User: The target is a dUMP-forming dCTP deaminase from Cytophagia, and the starting design is a 78-residue minibinder.

Target: MILSGLEIKKRHGKDIFIEPFDENRINPNSYNLRLHNELLIYNDHLLDMKQENKARRVVIPPEGFLMEPNRLYLGRTVEHTRTENLVPMLEGRSSVGRLGLFVHVTAGFGDVSFAGFWTLELFCVQPIKIYAGVDICQIYYHTLEGDYVPYRSGKYQHNEGIQPSLLFKDFQKDGYS

Starting design: GERRRRLEREARRRAEVAVEWYLKEREVEGDSVDPAEYVEMWRNSVELQAPPDLDPEELGELFARRFDELLEEADRRR

Modelled complex:
């Protein structure tokens, strides 16, 4: 079951927490999240999944930032979100996608009890000027059937900023899970 | 040395992309697309995105020269 926007509003402060919260960003079945002005770009063009790939910070200026096609930009939401007993989901907005700006959110299928800022994978097919503070994506909530194990200590829990890939840590395990 | 080679490679990569998109735009809108204005818009972004071991101003300057060179080369082939 997907919660309506009115239900998101009703539950805000109880088991849905979005900070900052503005009821004007509520949609019929979701809530719009804004793009923060911070981006990260990987320093190298060749990335290695077995290595920590260093990244650098870029700030979107007030006059806008020109994104290059075929280059990965990592961003984050302005809003910190937390939820209890619900599965948070992020989805792009059609208005954004129609400009050829893809907001990929593999972590958009959030675990129950996830708390933090959402890292966004941004990609464009044409040069596009982007601005901080725009409604870049939306969050919606599923109910969960059955008992579950809370997400309390995963790699990305309590993320305070943009988090580059931590995949290299999976290769540092000595064969146990 | 190695920093100079990295600077040249980075500038060339960015200029090739920028010229490609400039030429696509010019194909649609003709000569009304001002190449000087176009390259400056890209240069600002290139400088903001400069790798940490490269000086942004040096990169932007070399990028702009490469853009002009590539554009002149493209125009000679027409």
């Amino acid at each position: 079951m997907i919660l309506s926007g009115l239900e998101i509003k009703k539950r805000h402060g109880k088991d849905i927490f979005i900070e900052p919260f503005d009821e004007n960003r509520i949609n019929p079945n979701s809530y719009n999240l804004r793009l923060h002005n911070e981006l990260l770009i990987y320093n190298d063009h060749l990335l290695d999944m077995k290595q920590e790939n260093k990244a650098r910070r870029v700030v979107i200026p007030p006059e806008g930032f020109l994104m290059e096609p075929n280059r990965l930009y990592l961003g984050r939401t302005v809003e910190h979100t937390r939820t209890e007993n619900l599965v948070p989901m992020l989805e792009g907005r059609s208005s954004v996608g129609r400009l050829g700006l893809f907001v990929h959110v593999t972590a958009g299928f959030g675990d129950v009890s996830f708390a933090g800022f959402w890292t966004l994978e941004l990609f464009c097919v044409q040069p596009i000027k982007i601005y901080a503070g725009v409604d870049i994506c939306q969050i919606y909530y599923h109910t969960l059937e059955g008992d579950y194990v809370p997400y309390r200590s995963g790699k990305y829990q309590h993320n305070e900023g943009i988090q580059p890939s931590l995949l290299f840590k999976d290769f540092q395990k000595d064969g146990y899970s | 040395g190695e920093r100079r080679r990295r600077l040249e490679r980075e500038a060339r990569r960015r200029a090739e992309v920028a010229v490609e998109w400039y030429l696509k735009e010019r194909e649609v809108e003709g000569d009304s697309v001002d190449p000087a204005e176009y390259v400056e818009m890209w240069r600002n972004s290139v400088e903001l995105q400069a790798p940490p071991d490269l000086d942004p101003e040096e990169l932007g300057e070399l990028f702009a020269r490469r853009f002009d060179e590539l554009l002149e080369e493209a125009d000679r082939r027409r």

How does the binder sit on the target?

Reply: It uses two helices and a loop. On helix 1, binder E10 and R13 hydrogen-bond to target H45, binder R14 forms a salt bridge with target E68, and binder W21 lies against target P69, V125, Q126 and P127. On helix 2, binder M41, W42 and S45 gather around target L66, while binder L48 and Q49 meet target F65 and its neighbors. The following loop rests on target R56 and N43. All structures and outcomes here are computed predictions, with no laboratory measurement behind them.

User: What does W21->F do in the first round?

Reply: It is predicted to weaken binding. Phenylalanine still reaches target P69, Q126 and P127, but loses V125. Its single ring probably covers this proline-rich patch less fully than tryptophan's fused rings. The starting design is kept.

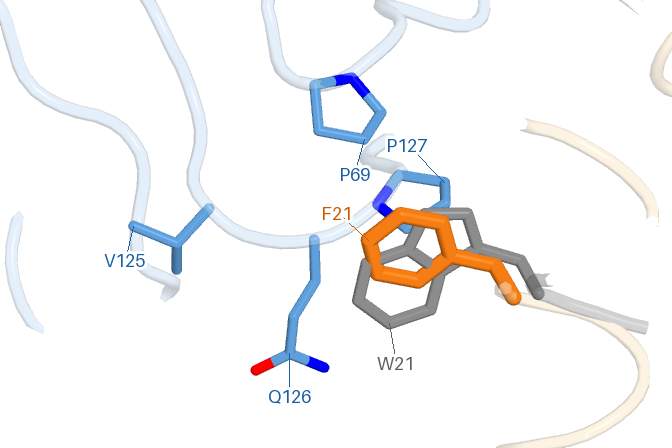
Binder W21->F is shown with the old side chain in gray, the new one in orange, and target P69, V125, Q126 and P127 in blue. Dashes in these pictures mark polar contacts in a single prediction; only those that persist from model to model count as bonds in the text.

User: What about R14->K?

Reply: The predicted effect is positive, making this the best design so far. Lysine, like arginine, lies against target E68 and forms a salt bridge with it, close to the positive target R71. Elsewhere, binder Q49 loses its hydrogen bond to target R71 and its packing against Y73. These contacts do not explain the gain, though lysine's smaller charged group may be easier to accommodate beside an arginine.

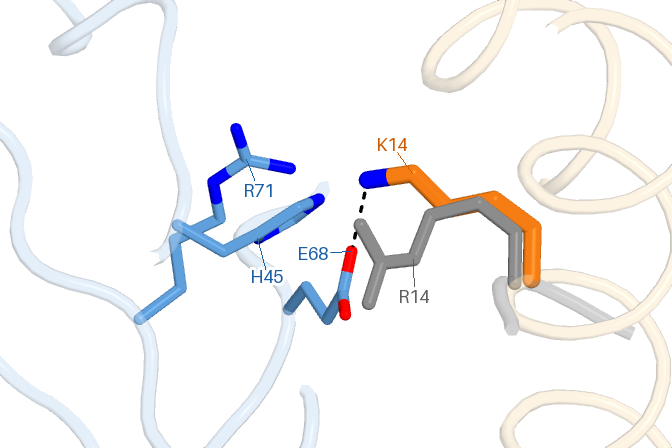
Binder R14->K appears with target H45, E68 and R71.

User: With K14 carried forward, how does L48->I fare?

Reply: Predicted binding is essentially unchanged. Both side chains contact target P61 and F65, which suggests that this nonpolar spot accepts either branching pattern. The best design so far keeps L48.

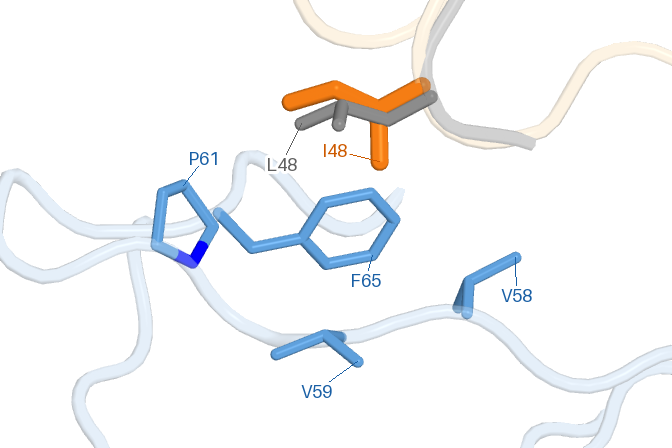
Binder L48->I is drawn beside target V58, V59, P61 and F65.

User: And Q49->R?

Reply: This swap is predicted to destabilize the complex severely, and it is dropped. Glutamine sits against target I41 and F65, hydrogen-bonds to Y73, and bonds through its backbone to R56. The arginine variant cannot be placed reliably, so its contacts are unknown. A longer, positive side chain may fit poorly so near target R71.

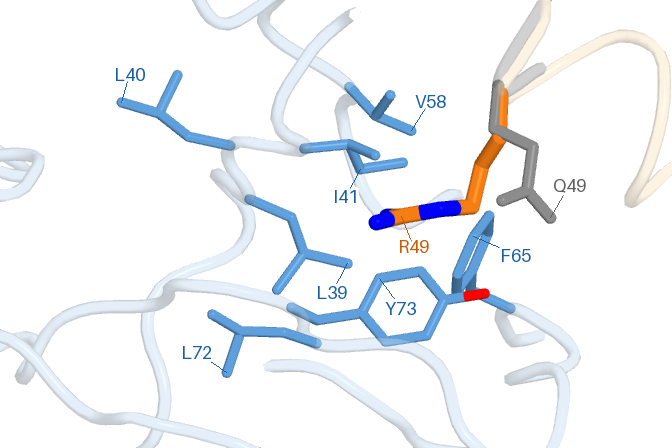
Binder Q49->R is laid onto the earlier design's pose, among target residues including I41, V58, F65 and Y73.

User: What happens with W21->L?

Reply: It is predicted to weaken binding greatly. Tryptophan covers target P69, Q126 and P127 in the best design so far, whereas the leucine variant has no dependable binding arrangement. Proline rings often stack well against aromatic faces, which could explain why leucine fares so badly here. W21 stays.

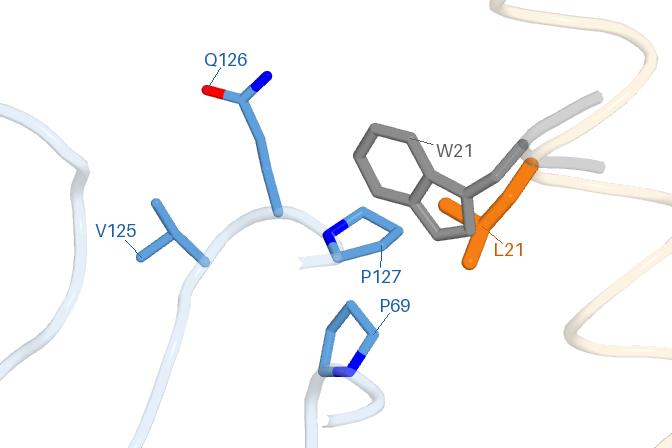
Binder W21->L is shown near target P69, V125, Q126 and P127.

User: How does the combination K14->R + L48->I + P52->R do?

Reply: Its predicted effect is negative, and none of it is kept. Binder R14 retains the salt bridge to target E68 but lies near positive R56 as well as R71. Binder I48 keeps leucine's partners, while R52 gives up proline's contact with target N43 and only grazes R56. Binder Q49 regains its hydrogen bond to target R71. Since L48->I is neutral alone, the arginines are likelier causes, but this round cannot separate them.

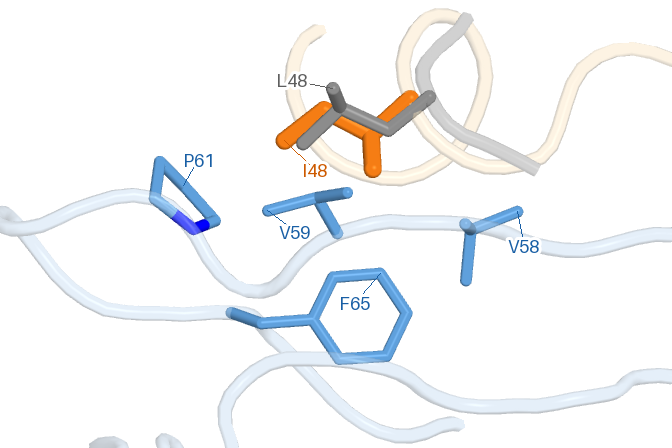
The binder's L48->I swap appears with target V58, V59, P61 and F65.

User: What comes of V17->L + M41->L?

Reply: The pair is predicted to stabilize the complex, and both join the best design so far. Binder V17 only brushes target E68 and P69, while the longer leucine settles against E68. Binder L41 contacts target L66 as methionine does. Elsewhere, binder Q49 gains a hydrogen bond to target E68, though binder E10 loses its bond to target H45, R13 stops packing there, and binder P51 leaves target R56. Better filling at 17 or a less flexible side chain at 41 could help, but neither is tested alone.

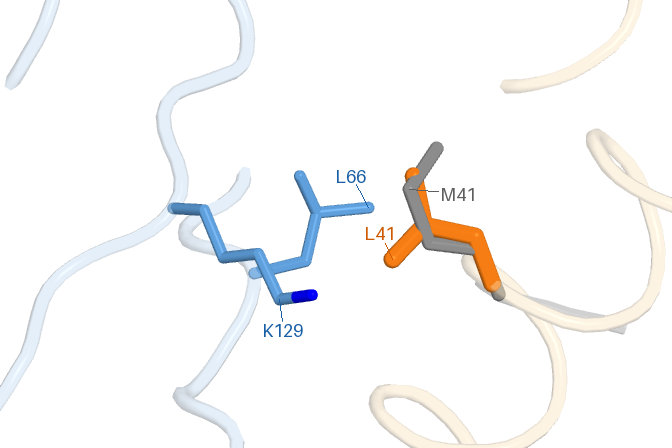
Binder M41->L is drawn with target L66 and K129.

User: And D31->G + V39->A + Q49->E?

Reply: Together they are predicted to strengthen binding, and all three carry forward. Binder positions 31 and 39 have no lasting contact with the target before or after. Binder E49 keeps glutamine's contacts with target I41, F65, R56 and Y73, and adds a salt bridge to R71. In exchange, the hydrogen bond to target E68 gives way to a close approach of negative charges. Binder P51 returns to target R56, and binder K14 stops packing against target E68 while staying paired with its charge. The new salt bridge is a plausible source of the gain, although the other swaps may contribute.

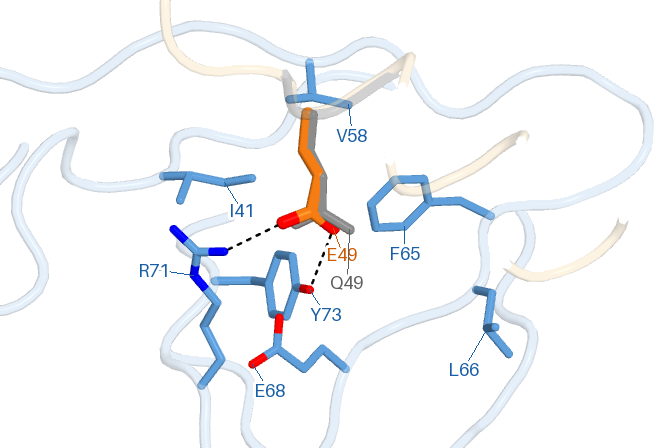
Binder Q49->E is shown among target I41, V58, F65, L66, E68, R71 and Y73.

User: What does W21->S + W42->Y + P52->T do to that design?

Reply: The predicted effect is strongly negative, so the set is discarded. Binder S21 loses target P69 and Q126 and hardly reaches P127. Binder Y42 holds target L66 but loses P127, and binder T52 trades target N43 for a glancing touch on R56. Shrinking both tryptophans leaves target P127 largely uncovered. That probably matters, given the earlier swaps at 21, but each swap's share is unknown.

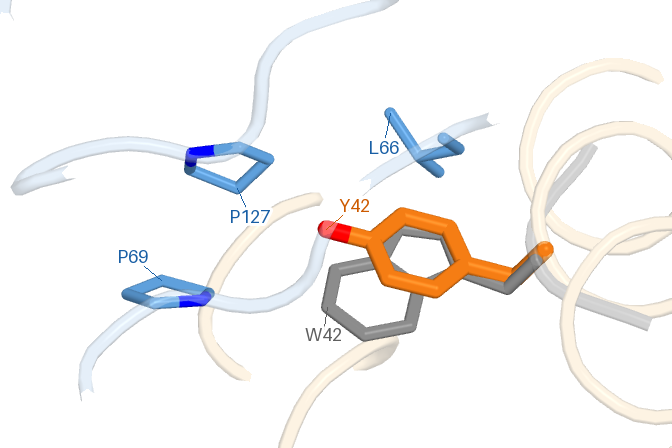
Binder W42->Y appears beside target L66, P69 and P127.

User: How about R13->K?

Reply: It is predicted to destabilize the complex. In the best design so far, binder R13 forms a salt bridge with target E68, near R71. Lysine instead hydrogen-bonds to target H45, while binder W42 picks up contact with target E68. The lost bridge seems to outweigh these additions, so R13 stays. Keeping a charge does not guarantee keeping its partner.

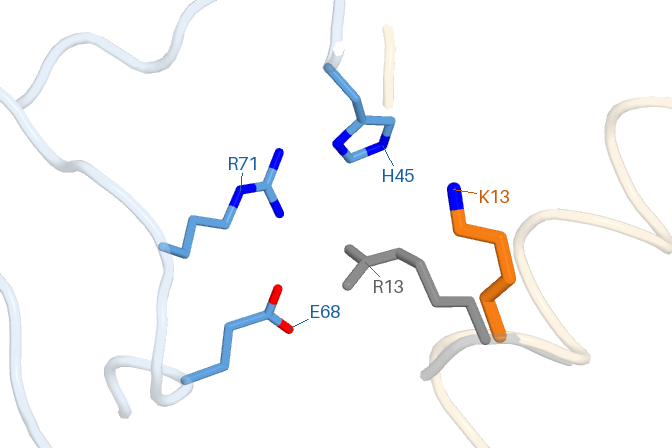
Binder R13->K is drawn with target H45, E68 and R71.

User: What is the outcome of E49->L?

Reply: It is predicted to weaken binding sharply, and E49 is retained. Leucine keeps the packing against target I41 and F65 and the backbone bond to R56, and also touches E68. However, it cannot pair with target R71 or hydrogen-bond to Y73. Binder R13 also loses its salt bridge, binder W42 meets target E68, and binder P52 leaves target N43 to replace binder P51 against target R56. Nonpolar contact apparently cannot substitute for the polar network.

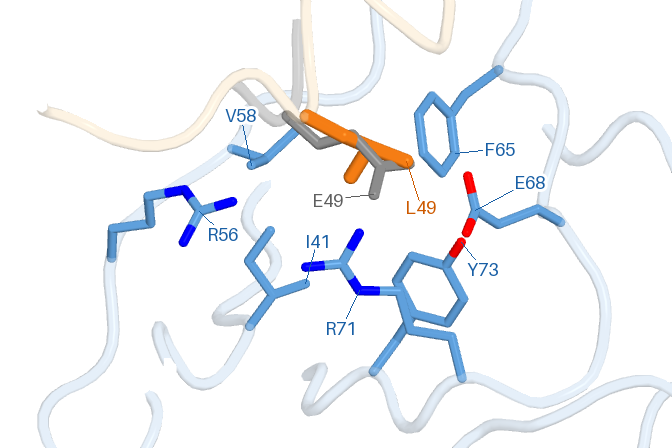
Binder E49->L is shown with target I41, R56, V58, F65, E68, R71 and Y73.

User: And a round with L48->F + E49->Y + P51->L?

Reply: This is predicted to destabilize the complex greatly, and it is set aside. Beforehand, binder L48 contacts target P61 and F65, binder E49 bonds to target R71 and Y73, and binder P51 rests on target R56. Afterward, the binder's placement is too uncertain to describe. Added bulk and the lost negative charge are both possible causes.

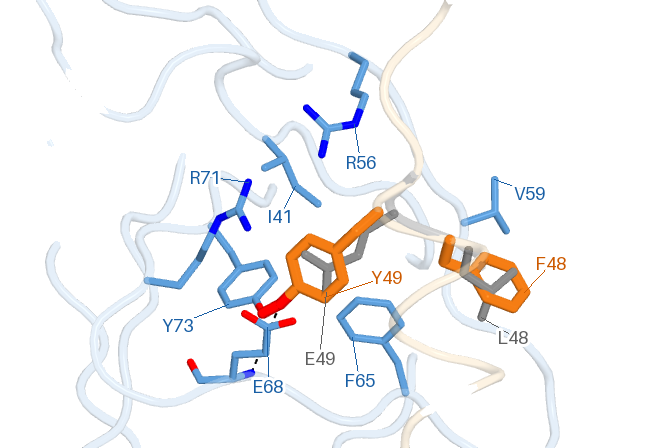
Binder L48->F + E49->Y appears among target I41, R56, V59, F65, E68, R71 and Y73.

User: What follows from E10->K + R13->Q + S45->N?

Reply: The predicted effect is large and negative, so none is adopted. Binder position 10 only skims the target either way. Binder Q13 loses the salt bridge to target E68 and finds no steady partner. Binder N45, like serine, touches target L66 and hydrogen-bonds to its backbone. Binder P51 and P52 also lose their packing against target R56 and N43. The missing bridge and loop contacts may explain the decline, though no single swap can be blamed.

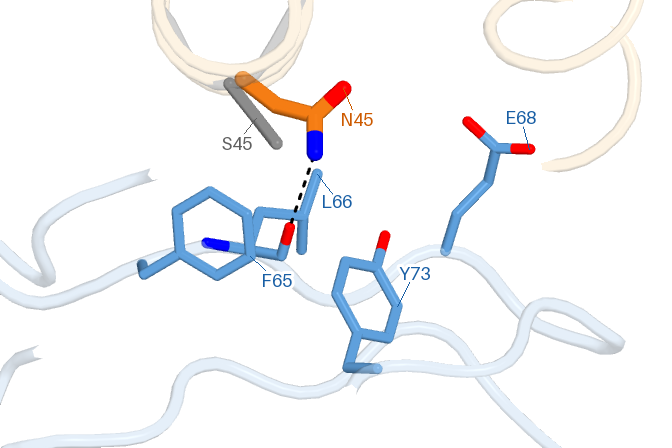
Binder S45->N is drawn near target F65, L66, E68 and Y73.

User: How does K14->R + E49->Q turn out?

Reply: Restoring these starting residues is predicted to weaken binding. Binder R14 still pairs with target E68 but approaches positive R56 in addition to R71. Binder Q49 replaces the salt bridge to target R71 with a hydrogen bond and adds packing against Y73. Binder R13 switches from target E68 to H45, and binder P51 loses target R56. This fits the idea that K14 and E49 suit the local charges, without separating their roles. Both stay.

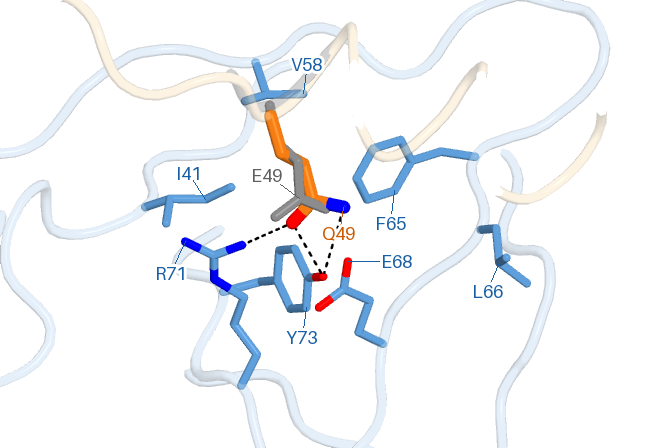
Binder E49->Q is shown with target I41, V58, F65, L66, E68, R71 and Y73.

User: What about R13->G + L41->F?

Reply: The pair is predicted to destabilize the complex substantially and is not kept. Glycine removes binder R13's salt bridge to target E68, while binder F41 contacts target L66 and K129 just as leucine does. The lost bridge and glycine's tendency to loosen helices are reasonable suspects, but a cost from the larger ring cannot be excluded.

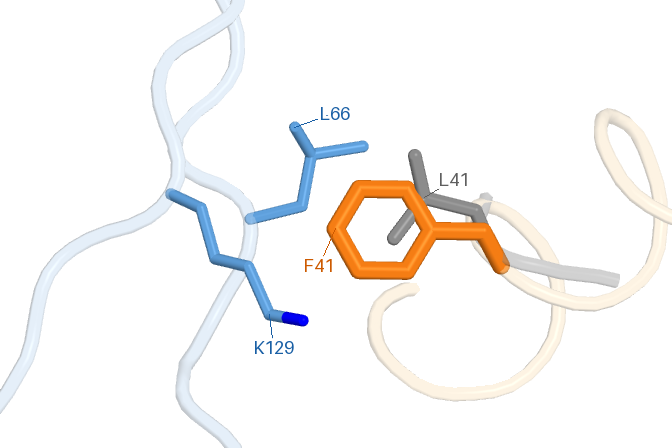
Binder L41->F appears beside target L66 and K129.

User: Which design is best overall?

Reply: It is the one from the eighth round, carrying R14->K + V17->L + D31->G + V39->A + M41->L + Q49->E. Together these swaps are predicted to strengthen binding greatly over the start, and the interface is modelled with confidence.

Final design: GERRRRLEREARRKAELAVEWYLKEREVEGGSVDPAEYAELWRNSVELEAPPDLDPEELGELFARRFDELLEEADRRR

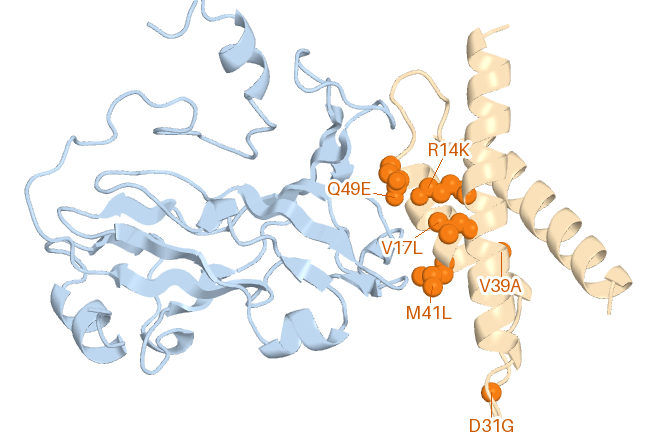
The whole final complex shows the target in pale blue and the binder in pale orange, with side chains that differ from the start as orange spheres.

User: So what does this target want from a binder?

Reply: The predictions favor nonpolar cover alongside matched charges. Tryptophan is preferred at binder 21, over target P69, Q126 and P127. Glutamate is favored at binder 49, where it can lie against target I41 and F65 while bonding to R71 and Y73. Target E68 is best served by arginine at binder 13 and lysine at 14, with binder L17 packed beside it.

Binder L41, W42 and S45 surround target L66, and the binder's loop at 50 to 52 meets target R56 and N43, though swaps in these places come only in groups. Binder 48 accepts leucine or isoleucine. The predictions argue against shrinking W21, putting leucine or arginine at 49, or replacing R13, even with another positive residue.